The target is a terminase from metagenomes, possibly just one domain of it.

Target sequence: MKFKLNEIRLATEGLSEILQKELPVKTAYWLARFLSKVEAENASMEKARMNLIKKHAKKDKEGNPVFILDKDGKSTSQYDIPDMEAFQNEFIELTNEEVEIDFKPIKLEQLGDINLKPIILAKLGKIIEE

Starting minibinder: MSEAELKRRAEELLRELEAQAGDEGWPALRARFGALVFDLQERYPGPLPKNREEQIAYLRSVLERMQ

Computed backbone of the complex, before any changes:
Amino acid sequence: MKFKLNEIRLATEGLSEILQKELPVKTAYWLARFLSKVEAENASMEKARMNLIKKHAKKDKEGNPVFILDKDGKSTSQYDIPDMEAFQNEFIELTNEEVEIDFKPIKLEQLGDINLKPIILAKLGKIIEE
Amino acid sequence: MSEAELKRRAEELLRELEAQAGDEGWPALRARFGALVFDLQERYPGPLPKNREEQIAYLRSVLERMQ
């Protein structure tokens, strides 16, 4: 199946919630297999995100990325991005990249009798079929 | 997501993270942080927080800048 990286991110977040519930054992196994199959894609997305941040981050005289300072002169954990619009456009493009994942969707009935909020089902997206 | 909606969700999550003393509520709060974090990182890019203390510090820093 083809997935946007953002769809993989959302599905991963939805799975973190439903895997806390009492699912049928086989269903939990196949959903955990999805997480295993996308592990490399999630890692690659994080690496690409950090490279993109460092590309746009303000640099010091030695070429190192600069953090924003607070009012006391201490570093925050946020990079100083002079051209935020350019960063944001490239960030959105990154999250819209597509990858092929070898995964067969789980039928909704295979979740058993768990209660799901509609927003969690929407986050799972196309990994769950009717 | 609008800046106002993002601020509201970040404030709610920070309050709940600060109020949670034990580990029992942590998995649900971690999932909610994960669902919000990339919307925050679009505007406030930095290293991803690895634990509860780092998530609290990140949210506090972001909210200070939103004001």
């Amino acid at each position: 199946m083809k997935f946007k990286l953002n769809e993989i991110r959302l599905a991963t977040e939805g799975l973190s919630e439903i895997l806390q519930k009492e699912l049928p054992v086989k269903t939990a196994y196949w959903l955990a297999r999805f997480l295993s199959k996308v592990e490399a894609e999630n890692a690659s997305m994080e690496k690409a995100r950090m490279n993109l941040i460092k590309k746009h981050a303000k640099k010091d005289k030695e070429g190192n990325p600069v953090f924003i300072l607070d009012k006391d002169g201490k570093s925050t954990s946020q990079y100083d991005i002079p051209d935020m619009e350019a960063f944001q456009n490239e960030f959105i493009e990154l999250t819209n990249e597509e990858v092929e994942i070898d995964f067969k969707p789980i039928k909704l009935e295979q979740l058993g009798d768990i209660n799901l909020k509609p927003i969690i089902l929407a986050k799972l997206g196309k990994i769950i079929e009717e | 997501m609008s800046e106002a909606e993002l601020k509201r969700r970040a404030e709610e999550l920070l309050r709940e993270l600060e109020a949670q003393a034990g580990d029992e509520g942590w998995p649900a709060l971690r999932a909610r942080f994960g669902a919000l974090v990339f919307d925050l990182q679009e505007r406030y890019p930095g290293p991803l927080p690895k634990n509860r203390e780092e998530q609290i510090a990140y949210l506090r820093s972001v909210l200070e800048r939103m004001q």

All structures and binding effects here come from computation, not from measurement.

## Trial 1: Positions 34, 42, 44 and 65

What happens when the binder takes G34A, E42T, Y44L and R65D together? G34 grazes target R9 and E13, E42 meets target Q88 and F91, and Y44 and R65 touch target Q78, the arginine through a hydrogen bond.

The variant comes out far behind in the prediction, so the start remains the incumbent, the best design so far. No reliable binding arrangement emerges. Disturbing both partners of Q78 may be costly.

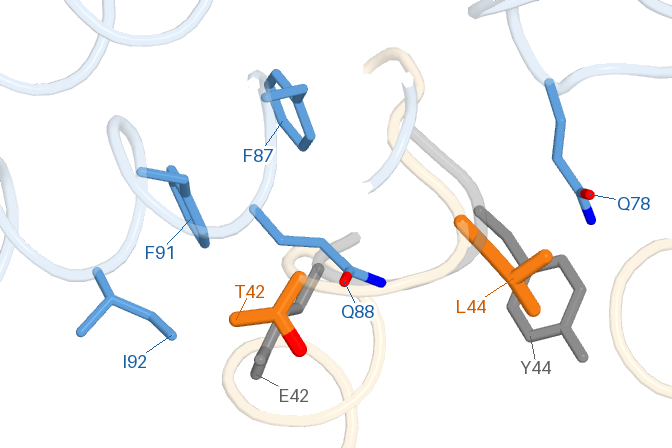
Binder substitutions E42T and Y44L near target Q78, Q88 and F91, with old side chains gray, new ones orange and target residues blue. Only one of the repeated predictions is pictured each time, with dashes for its possible hydrogen bonds; only those that persist from model to model count as bonds in the text.

## Trial 2: Positions 27, 31, 45 and 48

Binder P27 and A31 only brush the target, L48 leans on target R49, and P45 nestles against target I53, I81 and F87 while pairing backbones with Y79. How do P27Y, A31G, P45F and L48K fare?

Computed binding drops sharply, and the binder cannot be placed with confidence. Phenylalanine may be too bulky for the proline's niche, though any of these substitutions could contribute.

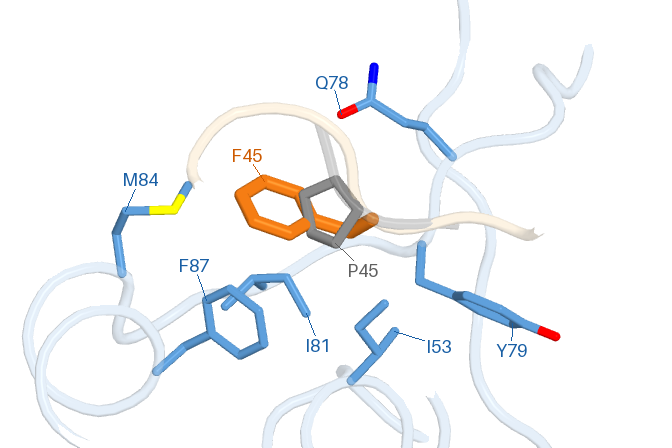
Binder P45F among target I53, Y79, I81 and F87.

## Trial 3: Position 47

In the binder's loop, P47 rests against target F67 and Y79. What does P47N do?

Predicted binding is stronger, and this becomes the incumbent. N47 stays against Y79, now hydrogen-bonds to it, and pairs backbones with target S77. Binder S61 and E64 gain contacts with the same target loop, while binder F38 leaves target R49 and binder Y44 leaves target Q78. The gain belongs to this lone substitution, plausibly because asparagine offers hydrogen-bonding groups that proline lacks.

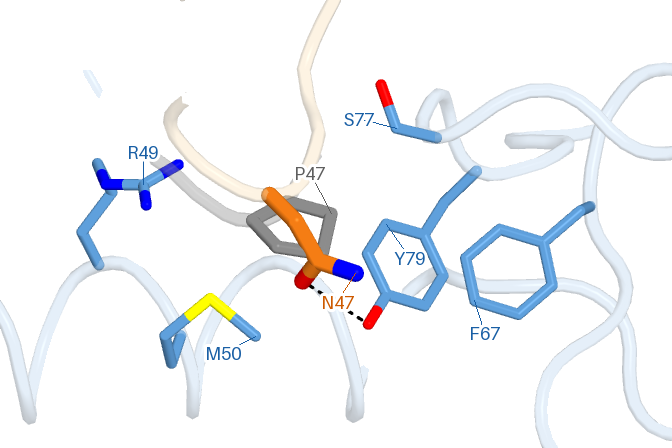
Binder P47N beside target F67, S77 and Y79.

## Trial 4: Positions 48 and 64

Binder L48 lies against target R49, and E64, in the third helix, touches target D70 and hydrogen-bonds to the backbone of K71. Where do L48K and E64L take the design?

Predicted affinity falls steeply, leaving no dependable model of the complex. Lysine may be repelled by R49, and a leucine side chain cannot hydrogen-bond; either could matter.

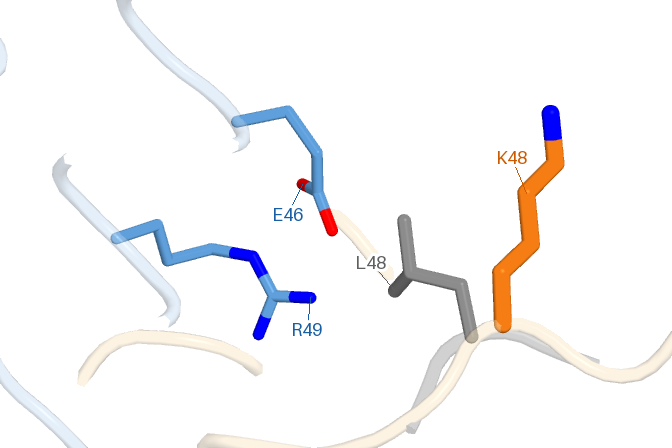
Binder L48K near target E46 and R49, overlaid on the incumbent's pose.

## Trial 5: Positions 41, 42, 43 and 64

What follows from Q41E, E42G, R43N and E64D? Binder Q41 hydrogen-bonds to target R49, E42 sits against target Q88 and F91, R43 skims target M84 and Q88, and E64 reaches target D70 and K71.

Predicted binding is much weaker, and the docking is uncertain. Glutamate might seem a natural partner for R49, but any benefit is hidden, perhaps because glycine at 42 leaves no side chain to cover F91.

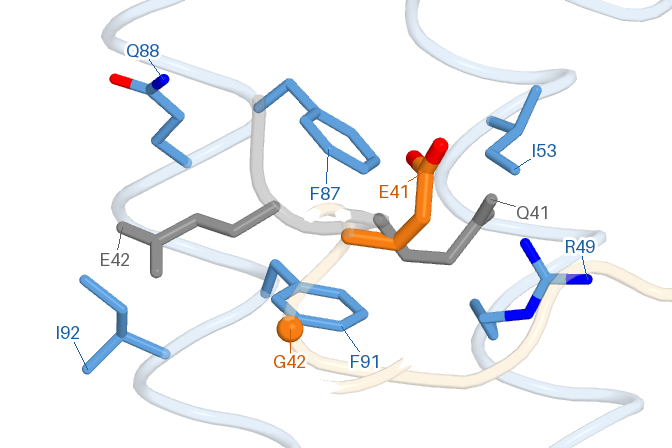
Binder E42G and Q41E near target R49, Q88 and F91, overlaid on the incumbent's pose.

## Trial 6: Positions 46 and 61

Binder G46 hydrogen-bonds to target R49 through its backbone, while S61 touches target T76 and hydrogen-bonds to Q78. How does the pair G46S and S61T compare?

Computed binding goes up, and both substitutions carry forward. S46 keeps the R49 bond and adds contact with target S77; T61 gives up its hydrogen bond but fits against T76 and Q78. Binder Y44 and Y58 also engage Q78, although binder N47 loses its backbone pairing with S77. Slightly larger side chains may fill the space along this target loop better, but their shares cannot be separated.

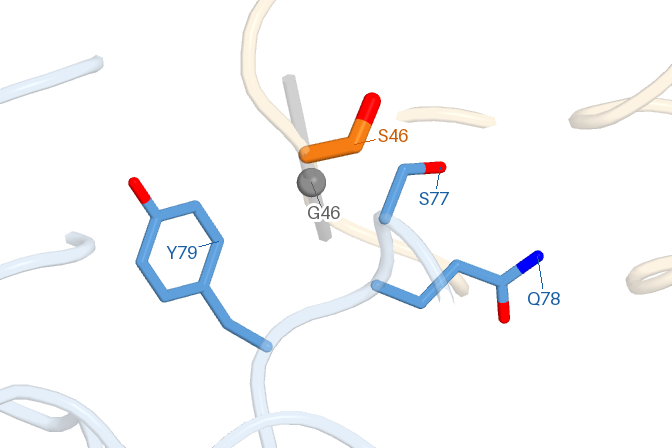
Binder G46S beside target S77, Q78 and Y79.

## Trial 7: Positions 33, 44, 46 and 65

Binder F33 grazes target K123, Y44 touches target Q78, S46 meets target R49 and S77, and R65 contacts target I68 and Q78. What comes of F33H, Y44F, S46L and R65P?

The design lands far behind in the prediction, without a credible placement. Leucine may crowd the loop, and proline removes the arginine's hydrogen bond to Q78.

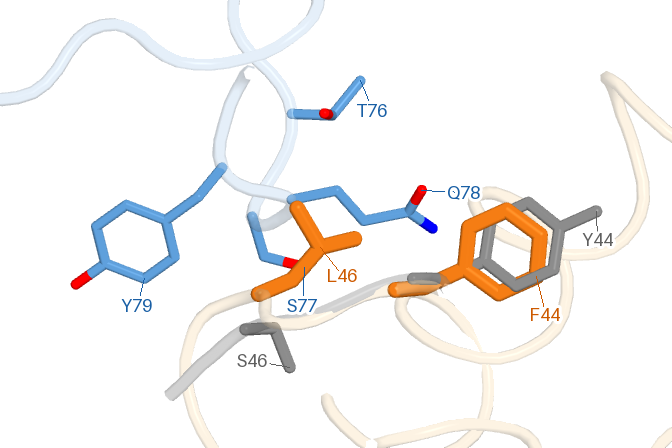
Binder S46L and Y44F near target S77, Q78 and Y79, overlaid on the incumbent's pose.

## Trial 8: Positions 34, 42, 45 and 46

How does the binder respond to G34N, E42Q, P45S and S46T? G34 has little target contact, E42 covers target F91, P45 sits among target I53, I81 and F87, and S46 meets target R49 and S77.

Predicted affinity falls a long way, and the position of the binder is unresolved. As in trial 2, P45 is replaced, suggesting without proving that its compact, rigid ring suits this hydrophobic patch.

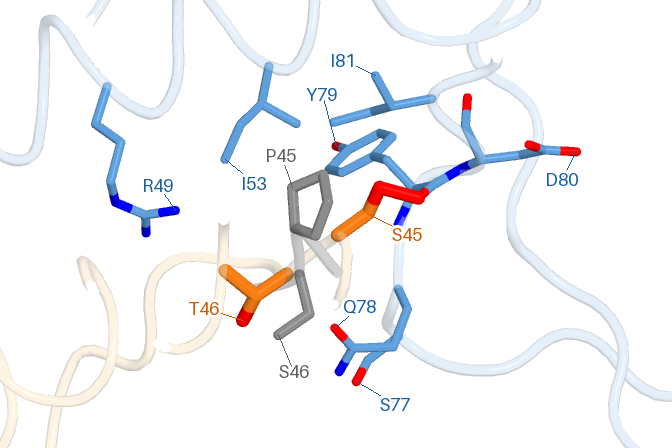
Binder P45S and S46T near target R49, I53, Y79 and I81.

## Trial 9: Positions 38, 43, 46 and 48

Binder F38 lies against target R9, R43 skims target M84 and Q88, S46 meets target R49 and S77, and L48 leans on R49. What is the effect of F38I, R43A, S46G and L48R?

Computed binding goes down heavily. I38 touches target R9 and E13, A43 stays peripheral, G46 keeps only the R49 bond, and R48 hardly reaches the target. Binder D39 gains a salt bridge to target K123, but binder Y44 and Y58 let go of target Q78. A looser hold on that loop may outweigh the new contacts.

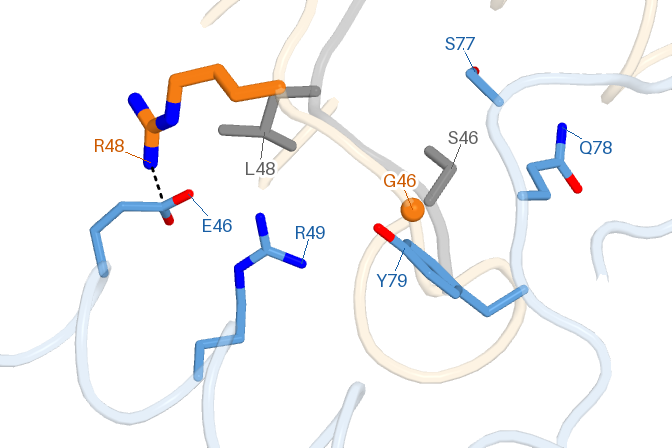
Binder S46G and L48R near target E46, R49 and S77.

## Trial 10: Positions 33 and 35

In the second helix, binder F33 brushes target K123 and the backbone of A35 hydrogen-bonds to target E13. What do F33I and A35L bring?

Predicted binding is about the same, so the incumbent stays. I33 makes no lasting contact, while L35 rests against E13 and K123. Binder Q41 gains target F91, and binder Y44 and Y58 lose target Q78. Gains and losses may cancel, so losing those Q78 contacts cannot by itself explain trial 9.

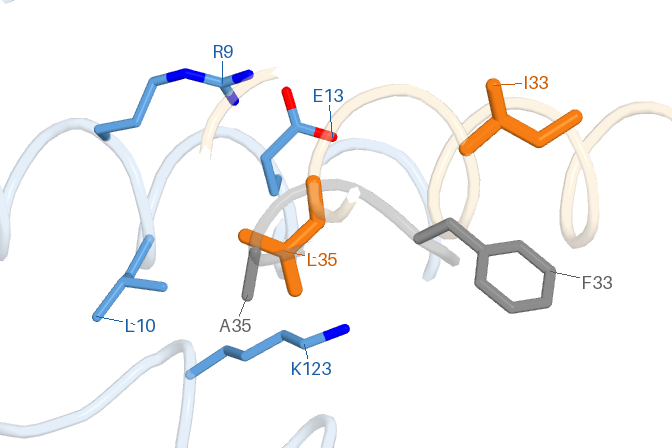
Binder A35L and F33I near target R9, E13 and K123.

## Trial 11: Positions 43 and 44

What if the binder takes R43L and Y44L? R43 only skims target M84 and Q88, whereas Y44 lies against target Q78.

Predicted binding is far weaker, with no trustworthy complex. The tyrosine may support the binder's loop, but these modest contacts do not explain so large a loss.

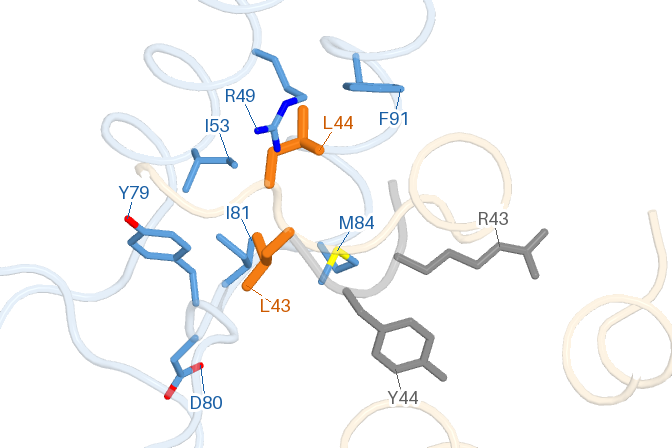
Binder Y44L and R43L near target Y79, I81 and M84, overlaid on the incumbent's pose.

## Trial 12: Positions 38, 39, 42 and 48

Binder F38 touches target R9, D39 has no stable partner, E42 covers target F91, and L48 leans on target R49. How do F38W, D39E, E42P and L48M turn out?

The variant comes out ahead in the prediction and becomes the incumbent. W38 spans target R9, M45, R49 and F91. P42 keeps F91 and forms a backbone hydrogen bond with target Q88, and binder Q41 also reaches F91. E39 remains unengaged, and M48 makes only faint contact. Tryptophan's broad ring, suited to both arginines and hydrophobic side chains, is a plausible contributor, though it is not tested alone.

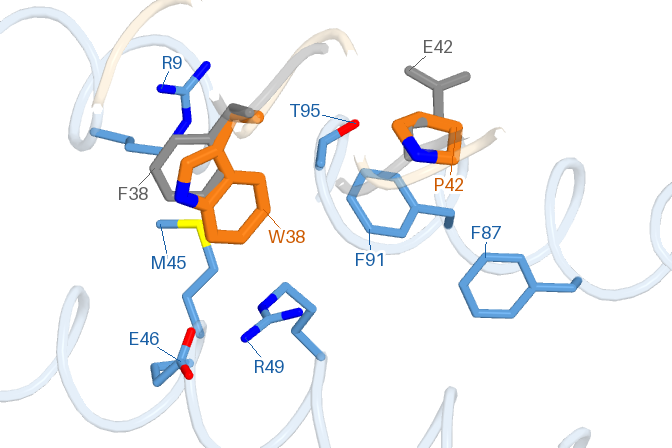
Binder F38W and E42P among target R9, M45, R49 and F91.

## Trial 13: Position 47

Binder N47 lies against target Y79 and hydrogen-bonds to it. What does N47D do to the prediction?

Computed binding holds roughly level, and N47 is kept. Aspartate preserves both interactions, though binder Y58 loses its backbone bond to target Q78. A short hydrogen-bond acceptor seems sufficient here, charged or not.

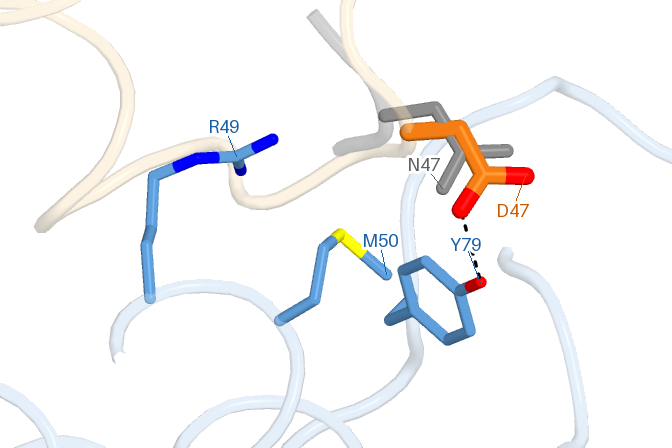
Binder N47D near target R49, M50 and Y79.

## Trial 14: Positions 26, 38, 41 and 46

Binder W26 has no consistent target contact, W38 spans target R9, M45, R49 and F91, Q41 meets R49 and F91, and S46 meets R49 and target Q78. What results from W26I, W38Y, Q41D and S46G?

Predicted affinity falls sharply, and no convincing arrangement is found. Smaller residues around R49 may leave gaps, and W26 may matter to the binder's own fold.

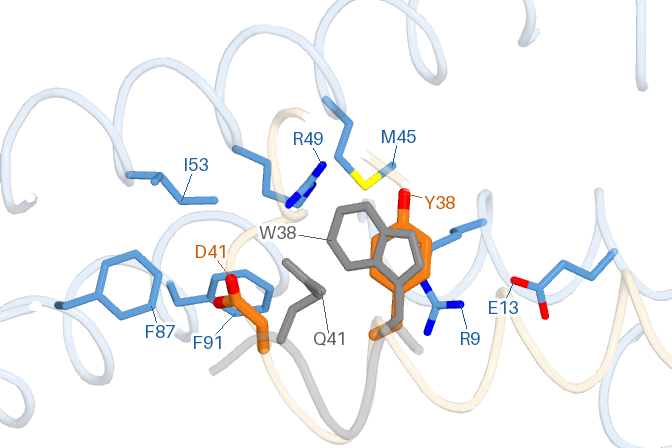
Binder W38Y and Q41D near target R9, R49 and F91, overlaid on the incumbent's pose.

## Trial 15: Positions 31, 38, 47 and 48

How do A31K, W38L, N47I and M48S compare with the incumbent? Binder A31 touches target E17, W38 stretches from target R9 to F91, N47 hydrogen-bonds to target Y79, and M48 grazes target E46 and R49.

Computed binding goes down by a wide margin. K31 adds target S16, S48 hydrogen-bonds to E46 and R49, and I47 gains target F67 and backbone pairing with S77. However, I47 loses the Y79 hydrogen bond and L38 retains only R9. The additions apparently cannot offset these losses.

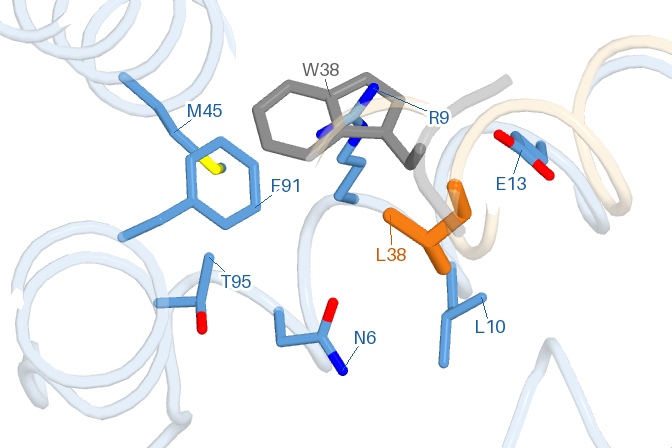
Binder W38L near target R9, M45 and F91.

## Trial 16: Positions 35, 44, 47 and 64

Binder A35 brushes target R9, E13 and K123, Y44 touches target Q78, N47 hydrogen-bonds to target Y79, and E64 rests on target K71. What happens with A35K, Y44Q, N47H and E64S?

This design falls well behind in the prediction, its placement unreliable. Lysine near R9 and K123 may be repelled, and the other substitutions all alter contacts with one target loop.

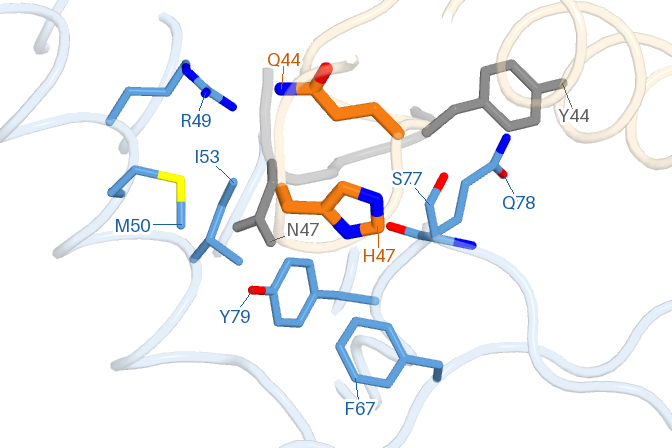
Binder N47H and Y44Q near target S77, Q78 and Y79, overlaid on the incumbent's pose.

## What the target wants

The best design comes from trial 12 and carries F38W, D39E, E42P, G46S, P47N, L48M and S61T. Its predicted binding is far stronger than the start's, and its interface is confidently modelled.

Final sequence: MSEAELKRRAEELLRELEAQAGDEGWPALRARFGALVWELQPRYPSNMPKNREEQIAYLRTVLERMQ

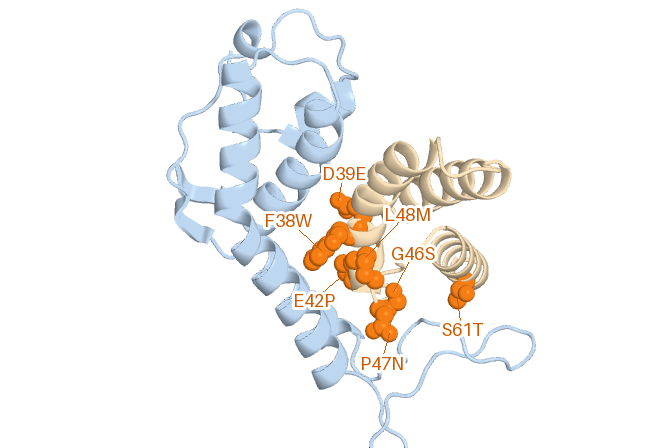
The final complex, with the target pale blue, the binder pale orange and side chains that differ from the start as orange spheres.

Against the target's helices, the predictions favor a broad aromatic at binder position 38, with tryptophan covering target R9, M45, R49 and F91. Beside it, binder Q41 hydrogen-bonds to R49, and proline at 42 fits against F91.

In the binder's loop, they favor Y44 against target Q78, proline at 45 for the patch of target I53, I81 and F87, a small serine at 46, and asparagine or aspartate at 47 to hydrogen-bond with target Y79. From the third helix, binder Y58, T61 and R65 gather around Q78, while E64 meets target K71.

The predictions disfavor shrinking binder residue 38, replacing Y44, P45, E64 or R65, and putting an acid at 41 or a positive charge at 48. These warnings all come from combined substitutions, so they are less certain than the single-substitution evidence at position 47.